# Substitutions in a minibinder against a terminase small subunit

The starting design was an 81-residue helical minibinder, modelled with its second helix lying against the terminase small subunit from Rhodobacterales. All structures and effects on binding were predicted from computer-generated interfaces, and none was measured.

Target sequence: MTRIQRPRYDDVFAGHDEGGPMAEQAKVLWEEYKADLEARGLWNRARARTLDRLVRMTAEYLHYQPLAVAQGPVRESGDGGQYVNMLWSQVKNMAEQIGKLEKALTLTPESVGAKAEAPKKTPEKTAADEFLGAH

Starting binder sequence: MDLRAIIRRYRRFLRESSDDPAEARRAYIRAKAYYAWVQSYLKERERRGGLSPEALREFRRFLEEMEELLREFEEAIRRLQ

Predicted complex (target, then binder):
């Protein structure tokens, strides 16, 4: 029974200006989601790899999303034309991928948890996704 | 960044997602992770300096309000079981 190690998030974010806070954030995300997966009997190496991707992307998203909101989805050129904000586009892509990773971790039950729930709700854009990222 | 606005947004989310355990749990985990980010940031700045006394008070108040909010999330999630 080999224990699956938490990635060294201090090292992962060491080059980032806010690497310390990002690493602490990542550790919390990892431990909380891991605990959820363990409680459902779903913790394994494949899901640990998926969780690592989710944690890294969520930490990046939470760092950049306020900047993207402050700039807005559309920017103006010097001649009054409009163009798409690249940072906004990247943050939107992160949010989309985060959603996919979260579903992959919650939508593949194989054991006891399959008994009750039919999470048939179409994932609407949640208040959490809007509010955690906006200021 | 308006720290009070962040608290108001989390409280609104708690009210609006109170009937969906998966969404409430996900929001709780993100709020807890954000708390850890701010706590680490504040600790580093207290050690190095670089924040005004007013800013330090705002971050400390934010952490206190977030602790209360996290307890409210925990209670709400327990009720959805």
């Amino acid at each position: 029974m080999t224990r699956i190690q938490r990635p060294r998030y201090d090292d992962v974010f060491a080059g980032h200006d806010e690497g310390g806070p990002m690493a602490e954030q990542a550790k919390v995300l990892w431990e909380e989601y891991k605990a959820d997966l363990e409680a459902r009997g779903l913790w394994n190496r494949a899901r640990a790899r998926t969780l690592d991707r989710l944690v890294r992307m969520t930490a990046e998203y939470l760092h950049y999303q306020p900047l993207a909101v402050a700039q807005g989805p559309v920017r103006e050129s010097g001649d009054g034309g409009q163009y798409v904000n690249m940072l906004w586009s990247q943050v939107k892509n992160m949010a989309e991928q985060i959603g996919k990773l979260e579903k992959a971790l919650t939508l593949t039950p194989e054991s006891v948890g399959a008994k009750a729930e039919a999470p048939k709700k179409t994932p609407e854009k949640t208040a959490a996704d809007e509010f955690l990222g906006a200021h | 960044m308006d720290l009070r606005a962040i608290i108001r947004r989390y409280r609104r989310f708690l009210r609006e997602s109170s009937d969906d355990p998966a969404e409430a749990r996900r929001a709780y985990i993100r709020a807890k992770a954000y708390y850890a980010w701010v706590q680490s940031y504040l600790k580093e700045r207290e050690r190095r300096g670089g924040l005004s006394p007013e800013a330090l008070r705002e971050f400390r108040r934010f952490l206190e309000e977030m602790e209360e909010l996290l307890r409210e999330f925990e209670e709400a999630i327990r009720r959805l079981q």

Along helix 2, binder R25, R26, R30 and K32 formed salt bridges with the acidic target residues E32, D36 and E102, while binder I29 rested against target L29, E32 and Y33. Farther along, binder A36, W37, S40 and Y41 covered the target stretch from E18 to Q25. Helix 1 reached the target's C-terminal tail. Each mutant was compared with the parent sequence, meaning the best design up to that point.

## 1. Mutant R9->H/F13->Y/R30->D/S40->V

In helix 1, binder R9 and F13 touched target F131 and A127, respectively. In helix 2, R30 paired with target E102, and S40 met target P21 and E24. The mutant was predicted to weaken binding and was dropped. V40 kept the serine's contacts and added target G20, but the other new residues had no lasting partners. Placing an aspartate near target E102 plausibly turned attraction into repulsion.

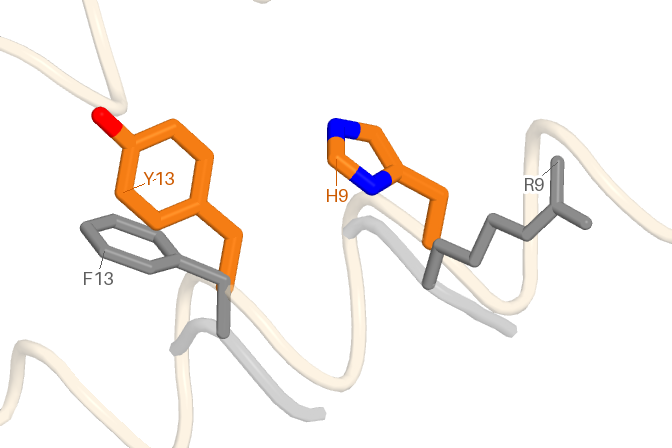
R9->H and F13->Y, with the old binder overlaid on the new pose, old side chains gray and new ones orange; target residues, otherwise blue, are too distant to appear. These views use one predicted model apiece and draw its polar contacts as dashes; some don't hold up in repeat predictions, and the text doesn't count them.

## 2. Mutant A36->K

Binder A36, in helix 2, sat against target E24. Lysine was predicted to destabilize the complex severely, and alanine was retained. The binder could no longer be placed reliably. Although lysine could in principle pair with the glutamate, the site probably lacked room for a long side chain.

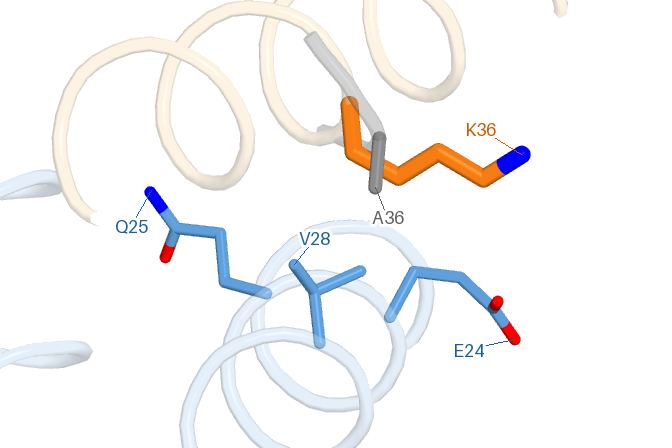
A36->K with target E24, Q25 and V28.

## 3. Mutant R9->Q/A22->R

Binder R9 lay against target F131, whereas A22, early in helix 2, had no regular partner. Together the substitutions were predicted to strengthen binding, and this mutant became the parent sequence. The pose shifted, and R22 bridged to target D36 and contacted target T108 and P109, despite the nearby positive charge of target R40. Binder D20 and E23 also reached that proline, while Q9 grazed target Q65. The new anchorage around R22 was the likelier cause, though it was not tested alone.

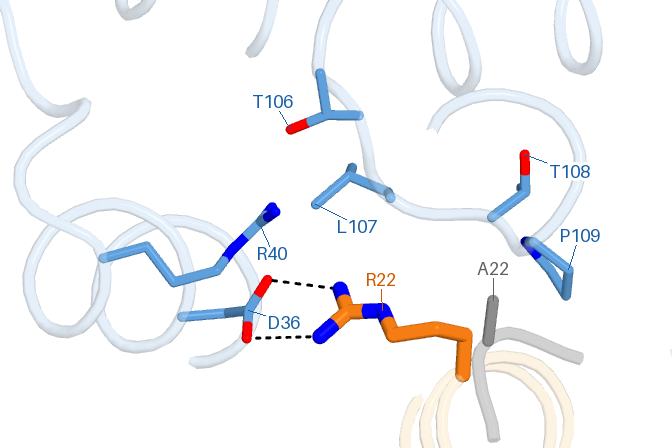
A22->R with target D36, R40 and T106 to P109.

## 4. Mutant Y10->M/R22->G/E23->Y/K32->I

Binder Y10 brushed target L62, R22 and E23 met target P109, and R22 and K32 formed salt bridges with target D36 and E32, respectively. Binding was predicted to weaken greatly, so the parent sequence stood. No dependable arrangement emerged, perhaps because the substitutions removed positive charges facing an acidic surface.

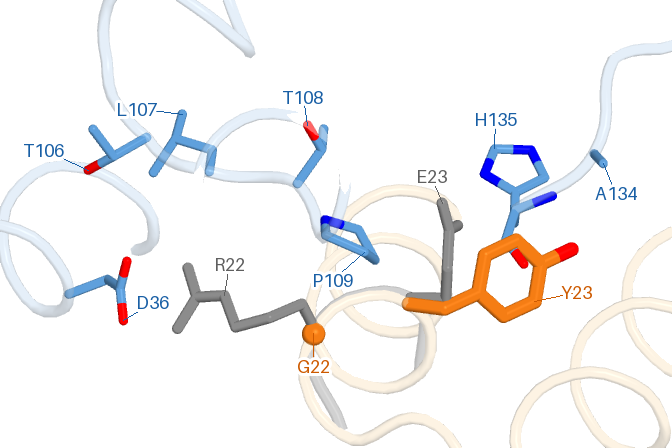
R22->G and E23->Y overlaid on the earlier pose, with target D36, T108 and P109.

## 5. Mutant K32->G

Binder K32 lay along target E32 and paired with its charge. This substitution alone was predicted to destabilize the complex sharply and was rejected. The binder's position became uncertain. Glycine both deletes the charged side chain and favors helices poorly, and either effect could have contributed.

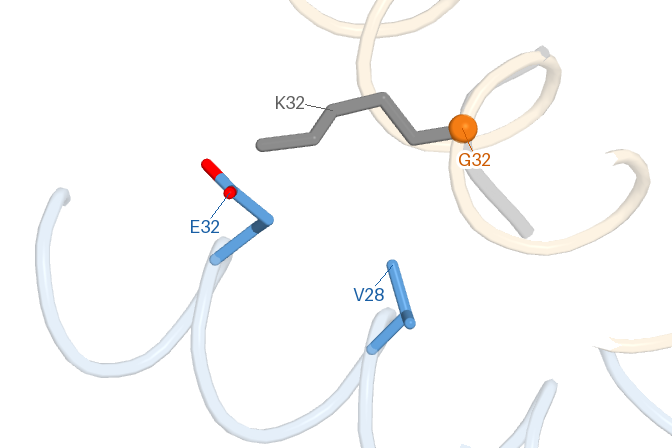
K32->G overlaid on the earlier pose, with target V28 and E32.

## 6. Mutant F13->Y

In the current parent sequence, binder F13 in helix 1 made no persistent contact. Adding a hydroxyl to its ring was predicted to stabilize the complex, and the substitution was carried forward. Y13 rested against H135, the target's last residue. That contact may have helped, but it seemed to depend on context, since the same tyrosine had found no partner in mutant 1.

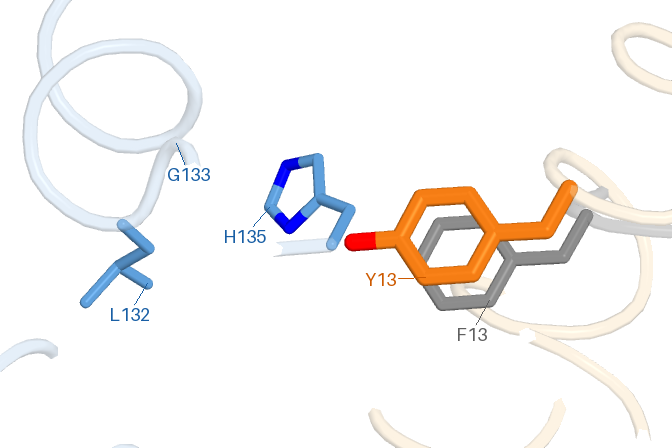
F13->Y with target L132, G133 and H135.

## 7. Mutant R22->W/I29->M/R30->V/W37->V

Binder R22 and R30 bridged to target D36 and E102, I29 nestled among target L29, E32 and Y33, and W37 covered target E18, P21, M22 and Q25. The combination was predicted to weaken binding drastically and was discarded. The model gave no trustworthy pose. Charge pairing and nonpolar packing had changed together along helix 2, so no single substitution could be blamed.

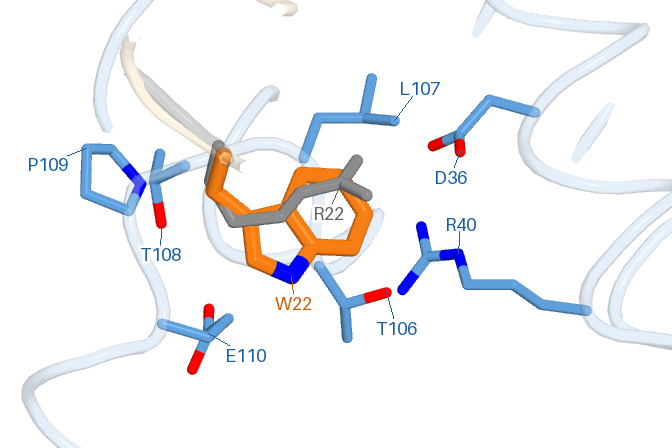
R22->W overlaid on the earlier pose, with target D36, R40, T108 and P109.

## 8. Mutant M1->S/Q9->T/R30->H/A36->K

Binder M1 and Q9 only skimmed target H63 and Q65. R30 engaged target L62, E102 and the A134 backbone, and A36 adjoined target E24. Predicted to destabilize the complex greatly, the mutant was set aside. Its placement was unresolved. A36->K had done similar damage alone and may have sufficed, which obscured any cost of H30.

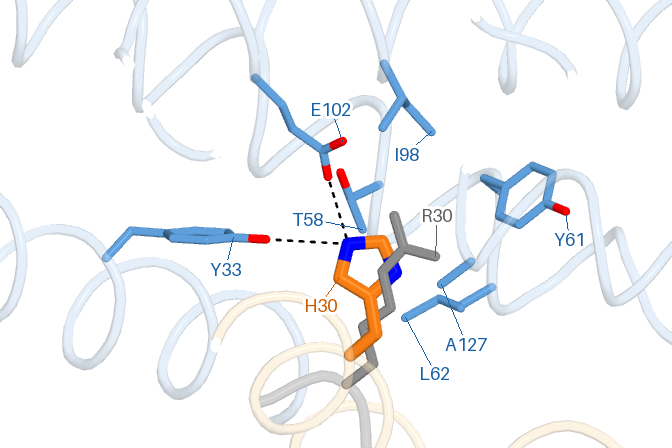
R30->H with target Y33, T58, Y61, L62 and E102.

## 9. Mutant S17->Y/E23->M/A33->G/W37->Y

Binder S17 had no stable partner, E23 touched target P109, A33 met target Q25 and L29, and W37 lay over target E18, P21, M22 and Q25. This set was predicted to strengthen binding and became the parent sequence. Y37 gave up target E18 but kept the remaining packing and hydrogen-bonded to target H63. M23 spread across target T108 and P109, G33 made only glancing contact, and Y17 stayed free. The Y37 hydroxyl and the nonpolar methionine were plausible contributors, but neither was isolated.

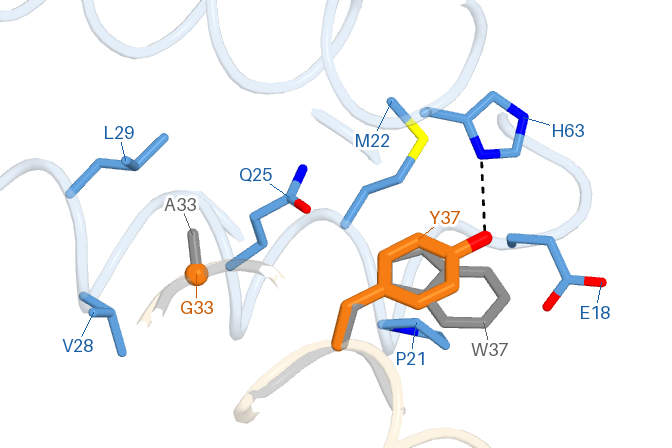
W37->Y and A33->G with target P21, M22, Q25, V28 and H63.

## 10. Mutant R25->K/R30->N/Y37->S/E44->S

Binder R25 and R30 paired with target D36 and E102, Y37 spanned target P21, M22, Q25 and H63, and E44 grazed target G20 and P21. The prediction was for much weaker binding, and nothing was kept. The binder adopted no convincing position. Serine was probably too small to replace the aromatic ring, and neutral asparagine could not preserve a salt bridge.

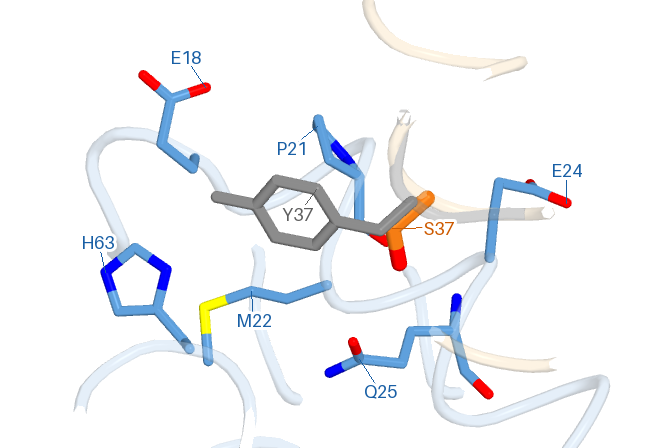
Y37->S overlaid on the earlier pose, with target P21, M22, Q25 and H63.

## 11. Mutant P21->A/R30->W/E44->R/G50->L

The binder's own P21 and G50 made no sustained contact. Its R30 engaged target L62 and E102, and E44 lightly met target G20 and P21. The mutant was predicted to destabilize the complex and was not adopted. W30 hydrogen-bonded to target Y33 and lay against target T58, Y61 and L62, while R44 settled onto target G20 and P21. However, the salt bridges from binder positions 22 and 30 disappeared, as did the contact of binder Y34 with target P66. The added packing apparently did not repay those losses.

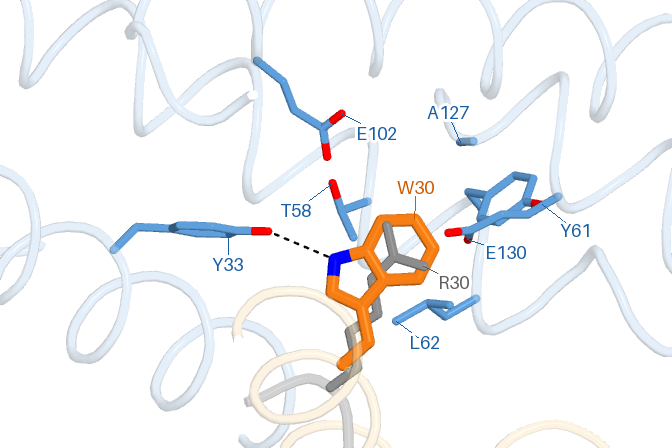
R30->W with target Y33, T58, Y61, L62 and E102.

## 12. Mutant D20->E/R26->K/K32->A/G33->L

Binder R26 and K32 formed ion pairs with target E102 and E32. D20 brushed target P109, and G33 skimmed target Q25 and V28. These substitutions were predicted to weaken binding severely, leaving the parent sequence in place. No reliable complex was obtained. Loss of the K32 salt bridge and crowding by the new leucine were both reasonable explanations.

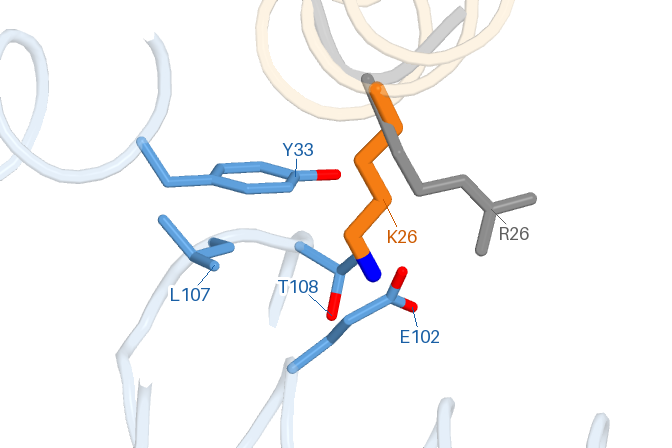
R26->K overlaid on the earlier pose, with target Y33, E102, L107 and T108.

## 13. Mutant Y37->H/S40->M

Binder Y37 and S40, a helical turn apart, shared target P21, with Y37 also bonding to target H63 and S40 touching target E24. The pair was predicted to destabilize the complex heavily and was rejected. The binding geometry was left undefined. Histidine may have covered the patch less well, or methionine may have been too bulky for the serine's place.

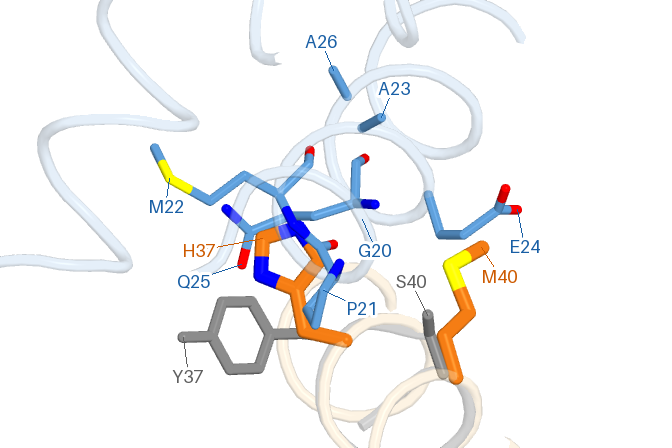
Y37->H and S40->M overlaid on the earlier pose, with target G20 to A26.

## 14. Mutant R25->P/R26->I/R30->K/Y34->W

Binder R25 bridged to target D36, and R26 and R30 to target E102. Y34 contacted target L62 and P66 and hydrogen-bonded to the leucine's backbone. Binding was predicted to weaken greatly, and the mutant was dropped. In a shifted pose, K30 kept its salt bridge, but those from binder positions 22, 25 and 26 were lost. W34 still touched target L62, without the hydrogen bond. Proline may also have distorted helix 2.

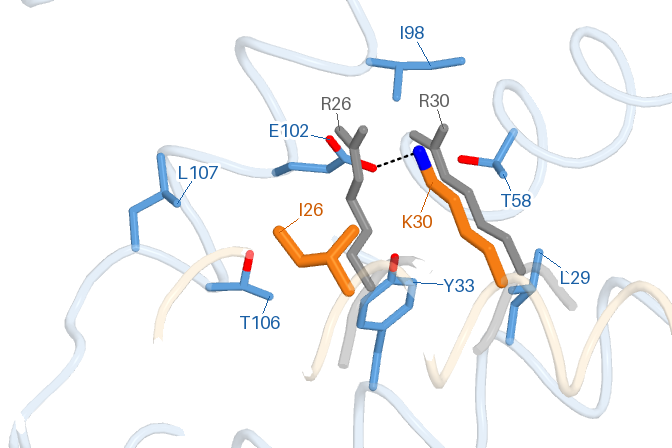
R30->K and R26->I with target Y33, E102 and L107.

## 15. Mutant Y37->Q/E44->V

Binder Y37 covered target P21, M22 and Q25 and bonded to target H63, whereas E44 lay at the fringe of the interface. The complex was predicted to be strongly destabilized, so neither substitution was retained. Its arrangement was uncertain. Losing the ring was the likelier cause, since glutamine can form hydrogen bonds but offers no broad packing face.

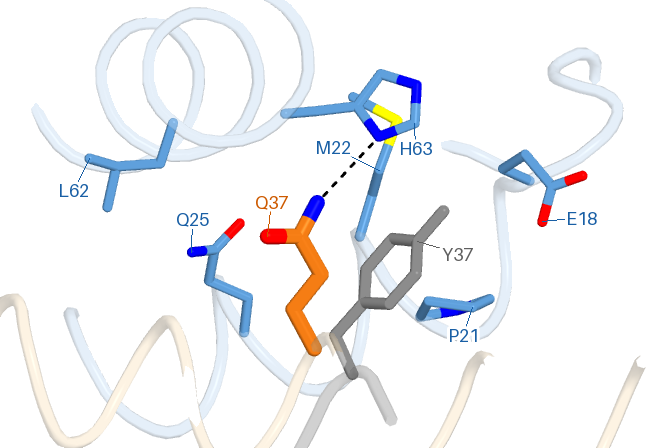
Y37->Q with target P21, M22, Q25 and H63.

## 16. Mutant K32->A

Binder K32 still rested on target E32 in a salt bridge. Trimming it to alanine was predicted to weaken binding sharply, and lysine stayed. The binder had no well-defined position. Because alanine suits helices, this result and mutant 5 together pointed to loss of the lysine side chain more than to backbone flexibility.

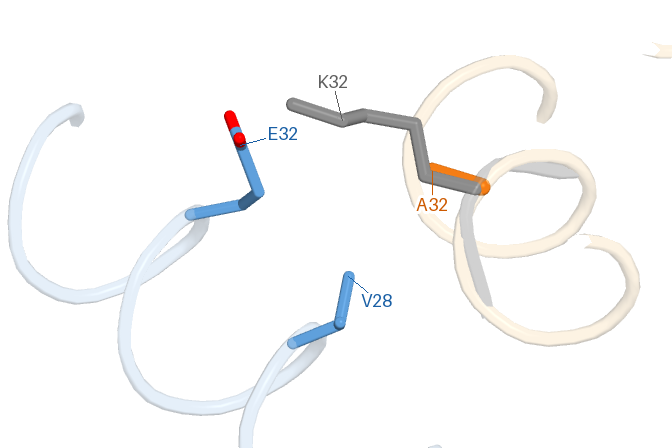
K32->A overlaid on the earlier pose, with target V28 and E32.

## 17. Mutant R26->K/S40->I

Binder R26 paired with target E102, and S40 sat against target P21 and E24. The mutant was predicted to destabilize the complex severely and was discarded. K26 preserved the salt bridge and I40 added target G20, although binder A36 lost touch with target E24. Isoleucine may have wedged the helix outward, but the contacts did not explain so large a penalty.

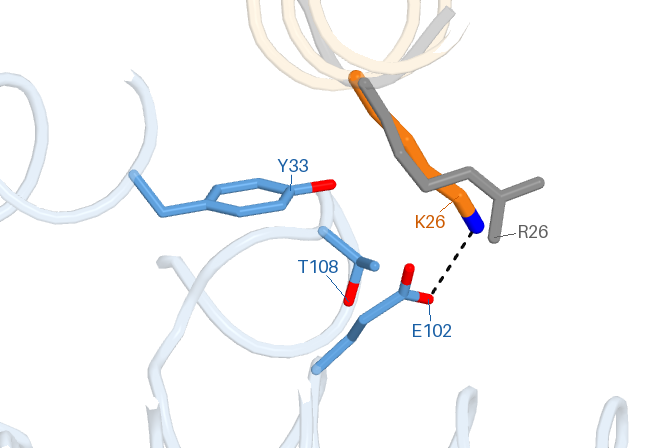
R26->K with target Y33, E102 and T108.

## 18. Mutant I29->Q

Binder I29 fitted against target L29, E32 and Y33. Glutamine was predicted to weaken binding greatly, and isoleucine was kept. No credible pose remained, suggesting that a polar amide could not replace a branched hydrocarbon against the target's leucine and tyrosine.

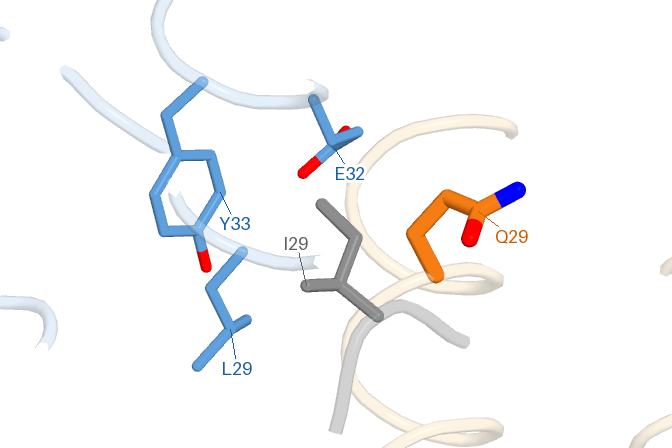
I29->Q with target L29, E32 and Y33.

## The resulting design and the target's preferences

Mutant 9 was the best design overall and was predicted to bind far more strongly than the start. It carried R9->Q/F13->Y/S17->Y/A22->R/E23->M/A33->G/W37->Y.

Final binder sequence: MDLRAIIRQYRRYLREYSDDPRMARRAYIRAKGYYAYVQSYLKERERRGGLSPEALREFRRFLEEMEELLREFEEAIRRLQ

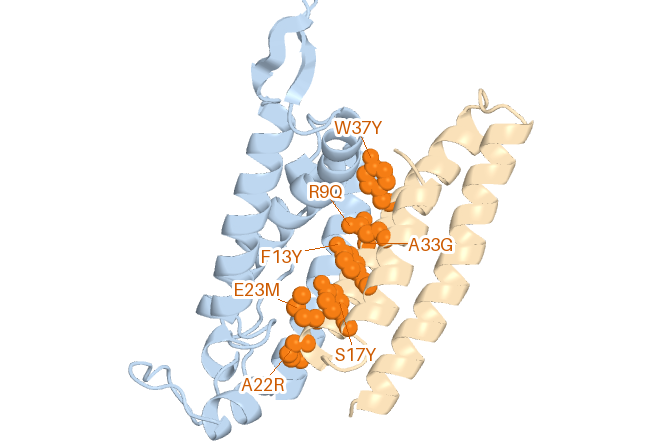
The whole final complex, with the target pale blue, the binder pale orange and side chains that differ from the start as orange spheres.

The predictions favored an interface carried by binder helix 2, with positive charges surrounding a nonpolar center. Single substitutions gave the clearest support to lysine at binder position 32 facing target E32, hydrophobic isoleucine at 29, and small alanine at 36. They also favored tyrosine at 13, although its contact with the target's tail was not evident in the final design.

Combined substitutions gave less direct support to arginines at binder positions 22 and 25 near target D36, and at 26 and 30 near target E102. The same held for methionine at 23 against the target loop, tyrosines that both packed and hydrogen-bonded at 34 and 37, and a small residue at 40.

The predictions argued against removing these positive charges, making binder position 29 polar, adding bulk at 36 or 40, or giving up the large aromatic ring at 37. Extra contacts were not favored when they came at the expense of the salt bridges.